Target, a DUF4440 domain-containing protein from Valvatida (possibly a single domain of it): MEGAKAAIEAKKAEWKRHFEENNLKAIGEIYAVDCKLLPHGKPTVHGRHDIPDGLKELRMKGTTSLSWETDELGPMTGNGDVIFELGNYKFLKSDGSSVTEGKHVVIWKKASNGYEMYIDIFNENK

Starting nanobody (VHH): QVQLQESGGGLVQAGGSLRLSCAASGNIGSRNSMGWYRQAPGKEREFVAAINSLGMTFYADSVKGRFTISRDNAKNTVYLQMNSLKPEDTAVYYCASDLDEYWGQGTQVTVSS

Structure prediction before any mutation:
């Protein structure tokens, strides 16, 4: 599983960039085709094509950027095919103030060109 | 920052045993994954064993049943017990943390026939 950390961090940077550019369609491409997004207070979003709709409420709350803090990336298989992520996030306004903060768990699956988000659950602290 | 220090390497005859230790500083304890990799001369570095924050352990097929990874969270230390060693196990063994973000300097294990 050498190289997994760098590959996952690259996808997270891509996710952040697309969110800041308001390109929610591009964020969907980071997810597995059969992914699940579990947003706070909302029903599960099924599949890559519905990721943009699952995320648009965050944009409607006035968020324009985000920051992450990764607590752990750990293996769930010996070959690195499945990696779990524990972490924290802040969604921010343009002035840098926080709109919402929370924690997330992501299940990453290895794919032909790195890793894809398979399960992504986030939960607001308040 | 995380710093990793391996110890316990050496020369051992085939069929013998060694225990490697990796002491971590920077308070990475039980919340981070830890693992062992090895690199033999002329080969790419390969996965040996890992333990995650849940205590699940994983092994390369070549070492299953012979090697055991464990950790002591109070000492921030991960161990690799290597039994039934073979000449093919000869390598520099590296400890890694947070998958492959932090690395120790490595410890030499040499298994003589």

Numbering is sequential along each chain, not by an antibody scheme. The site joins the target's N-terminus (Met1 to Gly3 in a loop, Ala4 and Lys5 in a helix) with strand residues Asp71 to Pro75, Ile83 and Phe84, and the loop from Met76 to Gly78. The nanobody's CDR1 and CDR2 meet the strands and the latter loop, while CDR3 and the framework reach the N-terminus. All structures and outcomes are computed, and none has been confirmed by experiment.

## Mutant 1: S53T

S53T ranks lower than the starting design. In CDR2, Ser53 hydrogen-bonds to target Glu72 through both backbone and side chain. Threonine keeps the hydroxyl and adds a methyl, yet the complex is no longer modelled reliably. The contacts do not explain why.

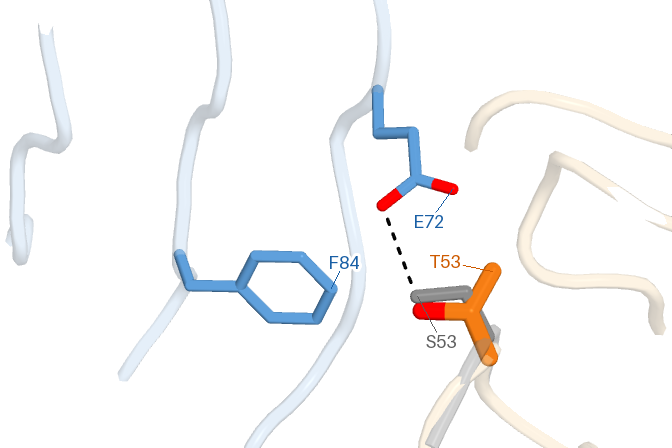
S53T beside target Glu72 and Phe84, with the old side chain gray, the new one orange and target residues blue. The close-ups each come from a single predicted structure, whose polar contacts are dashed; the description keeps to bonds found in a majority of the models.

## Mutant 2: N32G/D98N

N32G/D98N is expected to help and becomes the running best. CDR1 position 32 only grazes the target before and after. In CDR3, Asn98 keeps the light contact of Asp98 with target Lys5 and Leu73 and also brushes Asp71 and Glu72. Removing a negative charge near these carboxylates may be favorable, but neither mutation is tested alone.

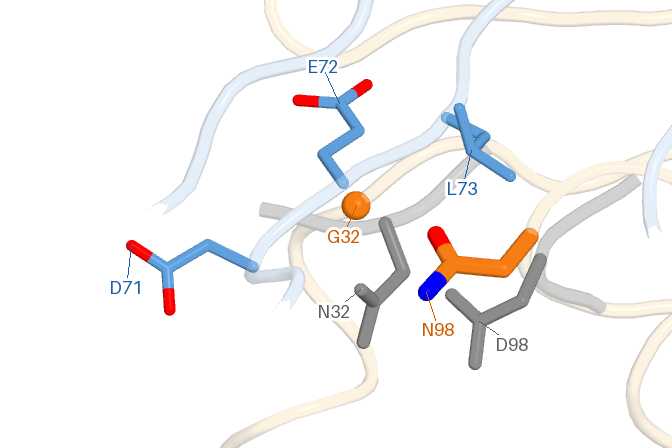
D98N and N32G with target Asp71, Glu72 and Leu73.

## Mutant 3: S33Y/D100R

S33Y/D100R is predicted to be strongly deleterious, and its placement is uncertain. Ser33 in CDR1 had hydrogen-bonded to target Glu72 and the Leu73 backbone, and Asp100 in CDR3 to the backbone of target Gly3 and Lys5. Tyrosine may crowd the strand, and arginine is poorly suited to the start of a helix, where exposed backbone NH groups favor an acceptor.

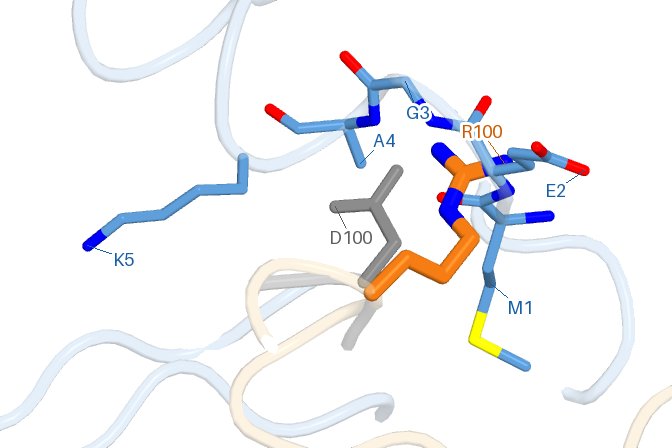
D100R laid onto the earlier design's pose, with target Met1 to Lys5.

## Mutant 4: S33I/A50W

With S33I/A50W, the modelled interaction gets much weaker. Isoleucine removes the hydroxyl that Ser33 offers the target strand, and tryptophan adds a large ring in CDR2 where Ala50 just reaches target Pro75. No dependable complex emerges, and either lost hydrogen bonding or crowding could be responsible.

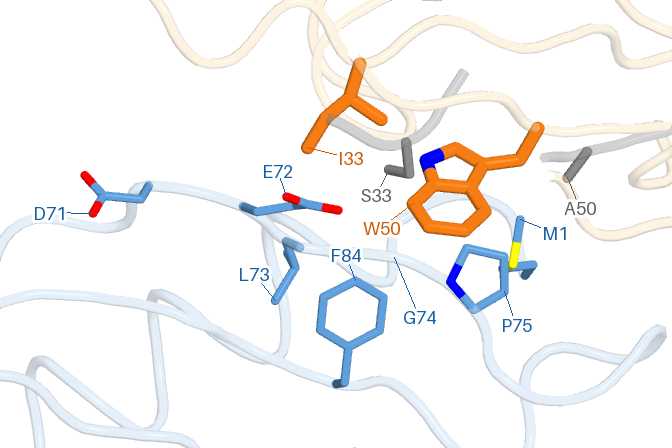
S33I and A50W with target Met1, Asp71 to Pro75 and Phe84.

## Mutant 5: F58Y

F58Y ranks far lower. Phe58 in CDR2 lies against target Pro75, Met76, Thr77 and Gly78, whereas the tyrosine mutant cannot be placed with confidence. The added hydroxyl may lack room or a polar partner along this loop.

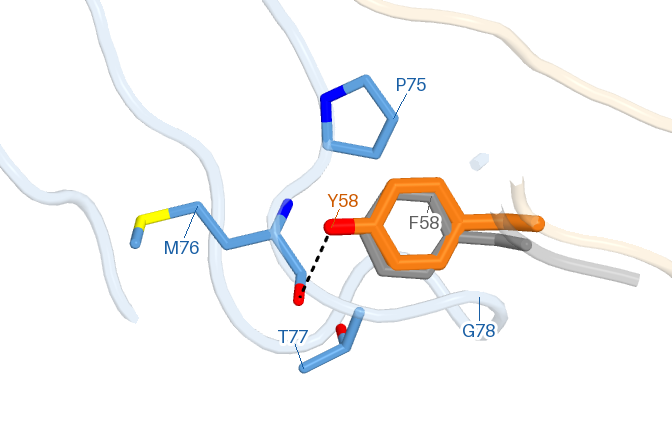
F58Y with target Pro75, Met76, Thr77 and Gly78.

## Mutant 6: S33T

S33T is predicted to be neutral and is not carried forward. Thr33 keeps the backbone hydrogen bond to target Glu72, trades the bond to Leu73 for another to Glu72, and rests against Glu72 and Gly74. Elsewhere, binder Asn98 gains a bond to the target Asp71 backbone, while framework Arg45 loses its salt bridge to target Glu2. Gains and losses apparently cancel.

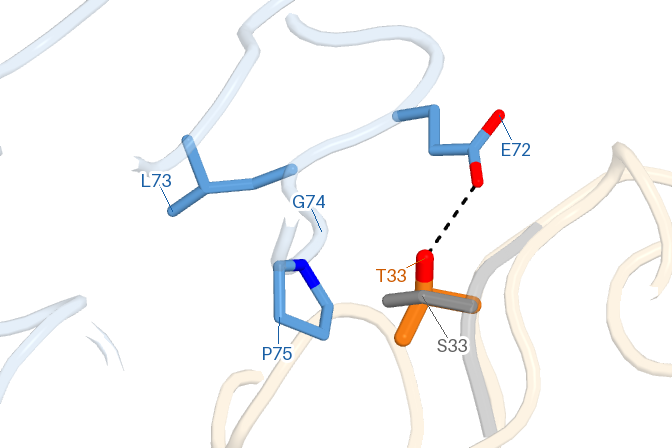
S33T with target Glu72, Leu73, Gly74 and Pro75.

## Mutant 7: L99I

The modelled interaction gets much stronger with L99I, the new running best. Leu99 in CDR3 contacts target Leu73, Gly74 and Ile83. Ile99 keeps these and adds Met1 and Ala4, while neighboring Asn98 settles against target Leu73. The two side chains are isomers, so the gain probably comes from shape: branching nearer the backbone seems to fit the nonpolar patch between the N-terminus and the strands.

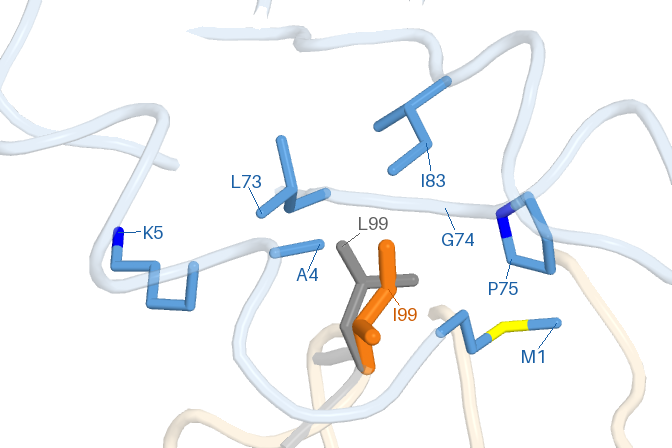
L99I with target Met1, Ala4, Lys5, Leu73 to Pro75 and Ile83.

## Mutant 8: S33T/N98W

S33T/N98W is expected to hurt greatly. Ser33 and Asn98 had both contacted target Glu72 and hydrogen-bonded to the Leu73 backbone. Those bonds vanish as the nanobody shifts, leaving Thr33 on target Pro75 and Trp98 against Met1, Gly74, Pro75 and Ile83. Binder Ile99 loses target Met1 and Ala4. Since S33T was neutral on an earlier background, the bulky tryptophan is the likelier cause.

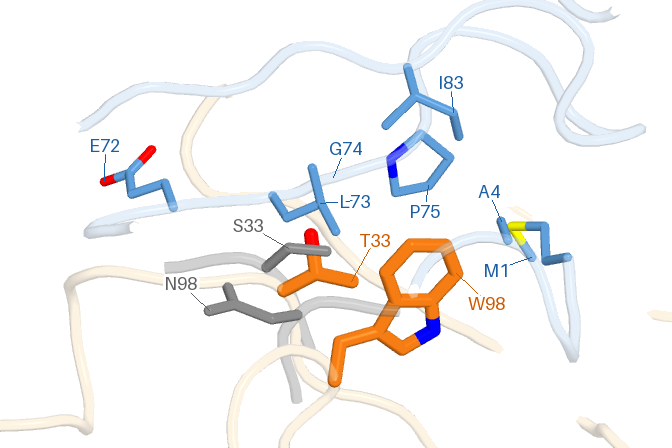
N98W and S33T with target Met1, Ala4, Glu72 to Pro75 and Ile83.

## Mutant 9: G32Y/F58S/I99V

G32Y/F58S/I99V ranks far below the running best, with no trustworthy model of the complex. Tyrosine adds bulk where Gly32 hardly meets target Glu72. Serine removes the ring covering target Pro75 to Gly78, and valine shortens the side chain on the Leu73 and Ile83 patch. Lost nonpolar contact is a plausible cause, but the effects cannot be separated.

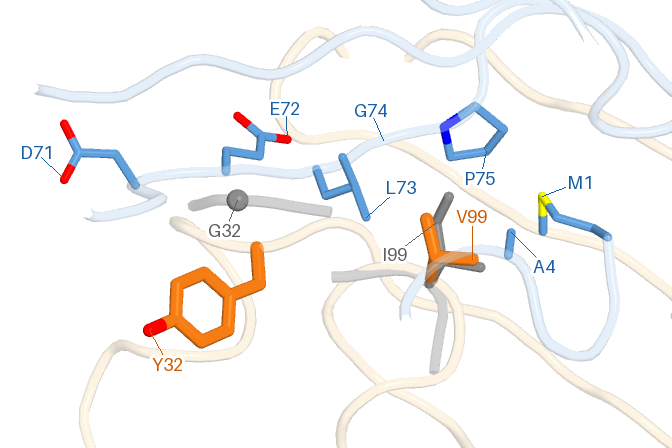
I99V and G32Y with target Met1, Ala4 and Asp71 to Pro75.

## Mutant 10: N98G/I99F/D100G

A large weakening of the modelled interaction follows N98G/I99F/D100G. Phe99 keeps the contacts of Ile99 and adds target Lys5 and Pro75, but neither glycine holds a persistent contact. The bonds from positions 98 and 100 to the target backbone disappear, as do the backbone bonds from binder Ser33 and Ser53 to target Glu72. Broader nonpolar contact apparently cannot replace these polar anchors.

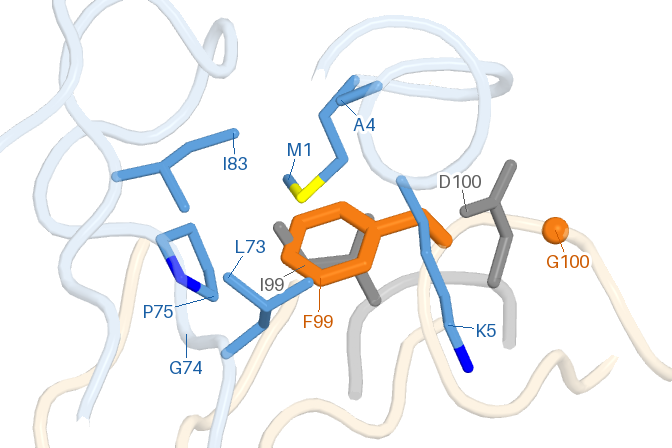
I99F and D100G with target Met1, Ala4, Lys5, Leu73 to Pro75 and Ile83.

## Mutant 11: S33T/N98I

S33T/N98I is predicted to be highly deleterious. Thr33 again moves to target Pro75, and Ile98 contacts only target Met1, so neither bonds to the Leu73 backbone. Binder Ile99 loses target Met1 and Ala4. The resemblance to mutant 8 suggests that position 98 needs its polar amide, although both mutants also carry S33T.

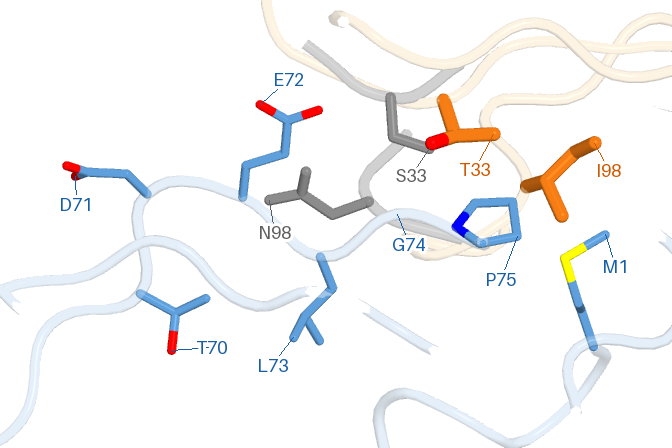
S33T and N98I with target Met1 and Thr70 to Pro75.

## Mutant 12: I28P/S33G/S53P

I28P/S33G/S53P ranks much lower. In CDR1, Pro28 skims target Lys5, where Ile28 had no lasting contact, and Gly33 only brushes Leu73. Pro53 leans on target Glu72 and Phe84 but has neither a hydroxyl nor a backbone NH. The hydrogen bonds of both serines are gone, and the nanobody moves. New backbone pairing between binder Arg31 and target Asp71 and Leu73 does not appear to compensate.

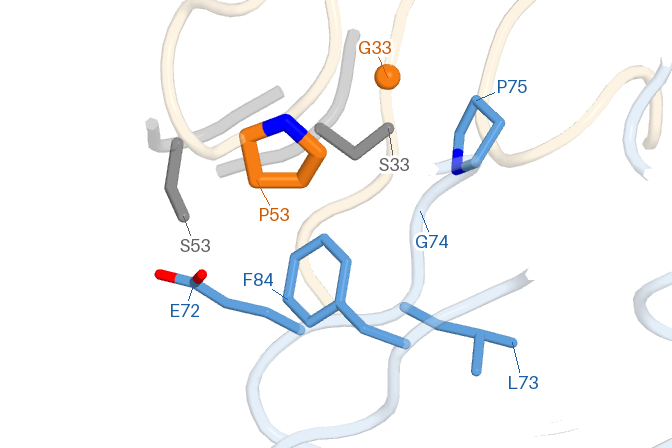
S53P and S33G with target Glu72 to Pro75 and Phe84.

## Mutant 13: S53Y/E101Q

S53Y/E101Q is expected to hurt severely, and the model finds no convincing arrangement. Tyrosine is probably too long to reproduce the bonds from Ser53 to target Glu72. Glutamine removes the charge behind the salt bridge from CDR3 Glu101 to target Lys5. Either change could matter.

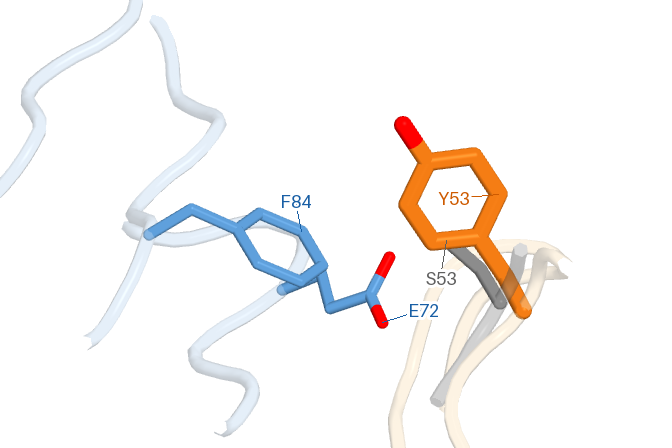
S53Y laid onto the earlier design's pose, with target Glu72 and Phe84.

## Mutant 14: N98M/D100H/E101A

For N98M/D100H/E101A, the modelled interaction is far weaker and the geometry unresolved. The mutations remove the amide facing target Leu73, the carboxylate beside Gly3 and the salt bridge to Lys5. CDR3 thus gives up much of its polar complementarity at once.

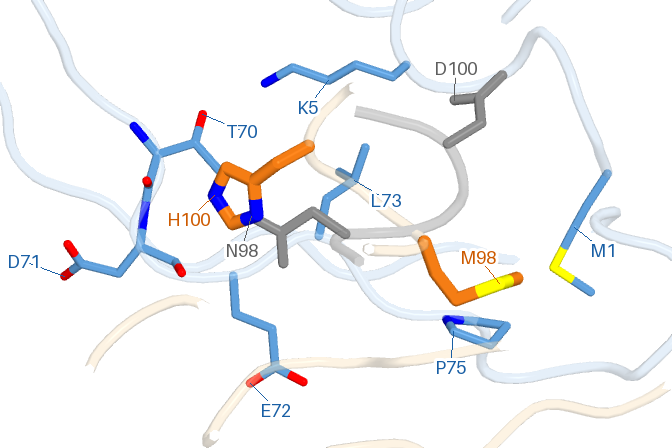
N98M and D100H laid onto the earlier design's pose, with target Met1, Lys5, Thr70 to Leu73 and Pro75.

## Mutant 15: D100S

D100S alone is predicted to be strongly deleterious. Asp100 sits against target Glu2 and Gly3 and hydrogen-bonds to the Gly3 and Lys5 backbone, while Ser100 merely grazes Lys5. The salt bridge from binder Arg45 to target Glu2 also breaks. A short, neutral hydroxyl seems a poor substitute for a carboxylate at the partially positive start of the helix.

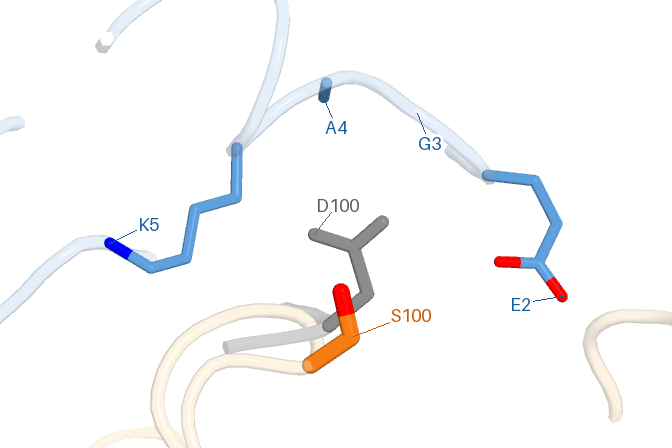
D100S with target Glu2, Gly3, Ala4 and Lys5.

## Mutant 16: N52Q/I99L/D100E

N52Q/I99L/D100E ranks lower. Like Asn52 in CDR2, Gln52 bonds to the target Pro75 backbone and touches Phe84. Glu100 keeps the bonds to the helix start and adds one to target Ala4, but Leu99 loses its contact with that residue. Framework Tyr37, Arg45 and Trp103 all release target Glu2. Reversing the favorable L99I probably contributes, so the other two mutations cannot be judged individually.

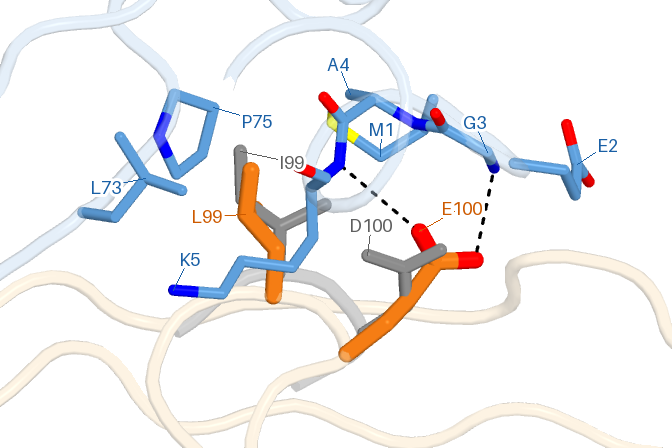
I99L and D100E with target Met1 to Lys5, Leu73 and Pro75.

## Mutant 17: G32R/S53T/F58P

G32R/S53T/F58P is predicted to be beneficial and becomes the running best. Arg32 lightly touches target Asp71 and Glu72, whose charges may suit it. Thr53 keeps the hydrogen bonds to Glu72 and also presses against it. Pro58 covers target Pro75 to Thr77, framework Phe47 picks up Gly78, and binder Asp100 retains only a contact with target Lys5. No mutation can be credited alone, and since S53T hurt in the starting design, its effect appears to depend on context.

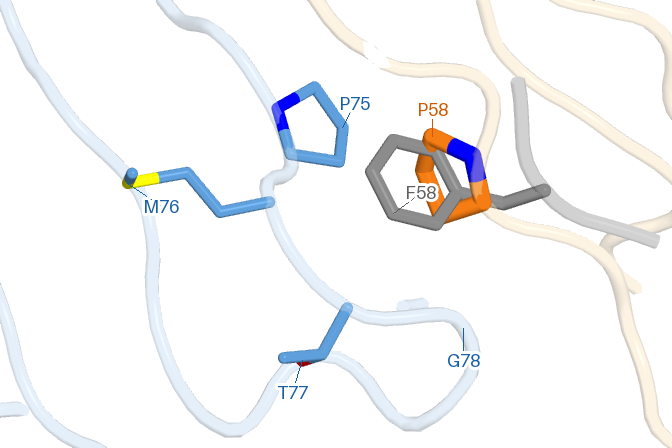
F58P with target Pro75, Met76, Thr77 and Gly78.

## Mutant 18: T53S/N98D/I99L

The modelled interaction gets weaker with T53S/N98D/I99L, which restores three starting residues. Ser53 keeps its bonds to target Glu72 but is less snug against it. Asp98 loses the bonds Asn98 made to the target Asp71 and Leu73 backbone, plausibly because aspartate cannot donate to carbonyls. Leu99 exchanges target Met1 for Ala4. A regained salt bridge from binder Glu101 to target Lys5 does not offset these changes.

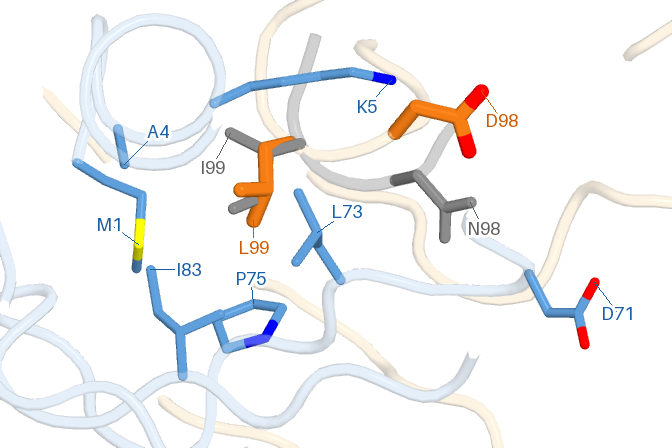
I99L and N98D with target Met1, Ala4, Lys5, Asp71, Leu73, Pro75 and Ile83.

## Mutant 19: R31I/R32E/D100H

R31I/R32E/D100H is expected to hurt greatly and yields no reliable complex. Both CDR1 arginines had been in slight contact with target Asp71 and Glu72, so removing them and adding glutamate may create repulsion. Histidine also replaces the acidic Asp100 beside target Lys5. Their separate effects are unknown.

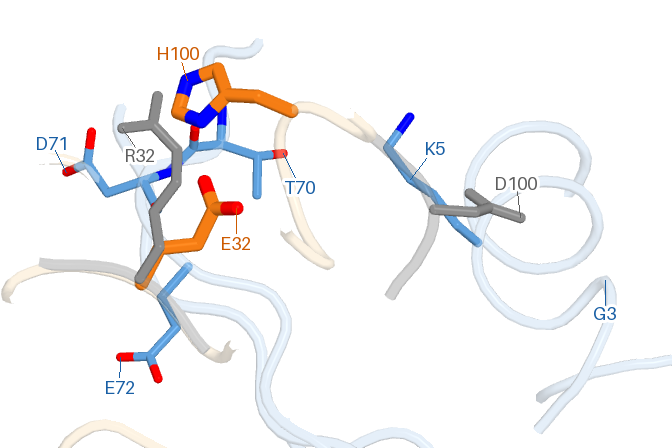
D100H and R32E laid onto the earlier design's pose, with target Gly3, Lys5 and Thr70 to Glu72.

## Final design

The best design is mutant 17, which carries N32R/S53T/F58P/D98N/L99I relative to the start. It ranks far higher than the starting nanobody, and its interface is predicted with confidence.

Final sequence: QVQLQESGGGLVQAGGSLRLSCAASGNIGSRRSMGWYRQAPGKEREFVAAINTLGMTPYADSVKGRFTISRDNAKNTVYLQMNSLKPEDTAVYYCASNIDEYWGQGTQVTVSS

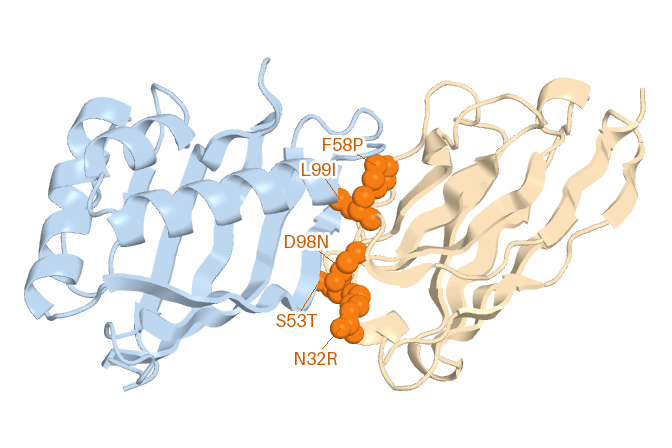
The final complex, with the target pale blue, the binder pale orange and side chains that differ from the start as orange spheres.

The predictions favor a binder that hydrogen-bonds along the target strand from Asp71 to Pro75 and covers the nonpolar surface beside it. Small hydroxyl residues at binder positions 33 and 53 engage target Glu72, while Asn52 and Asn98 bond to the strand backbone. Isoleucine at 99, the clearest single improvement, fits among target Met1, Leu73, Pro75 and Ile83. Position 100 favors an acidic side chain near the helix start and Lys5, and position 58 accommodates proline or phenylalanine against target Pro75 to Thr77.

The predictions argue against tyrosine at 58 and serine at 100. On the weaker evidence of combined mutations, they also disfavor bulky residues at 33 and 53, loss of the amide at 98, loss of the charge at 101, and negative charge facing target Asp71 and Glu72.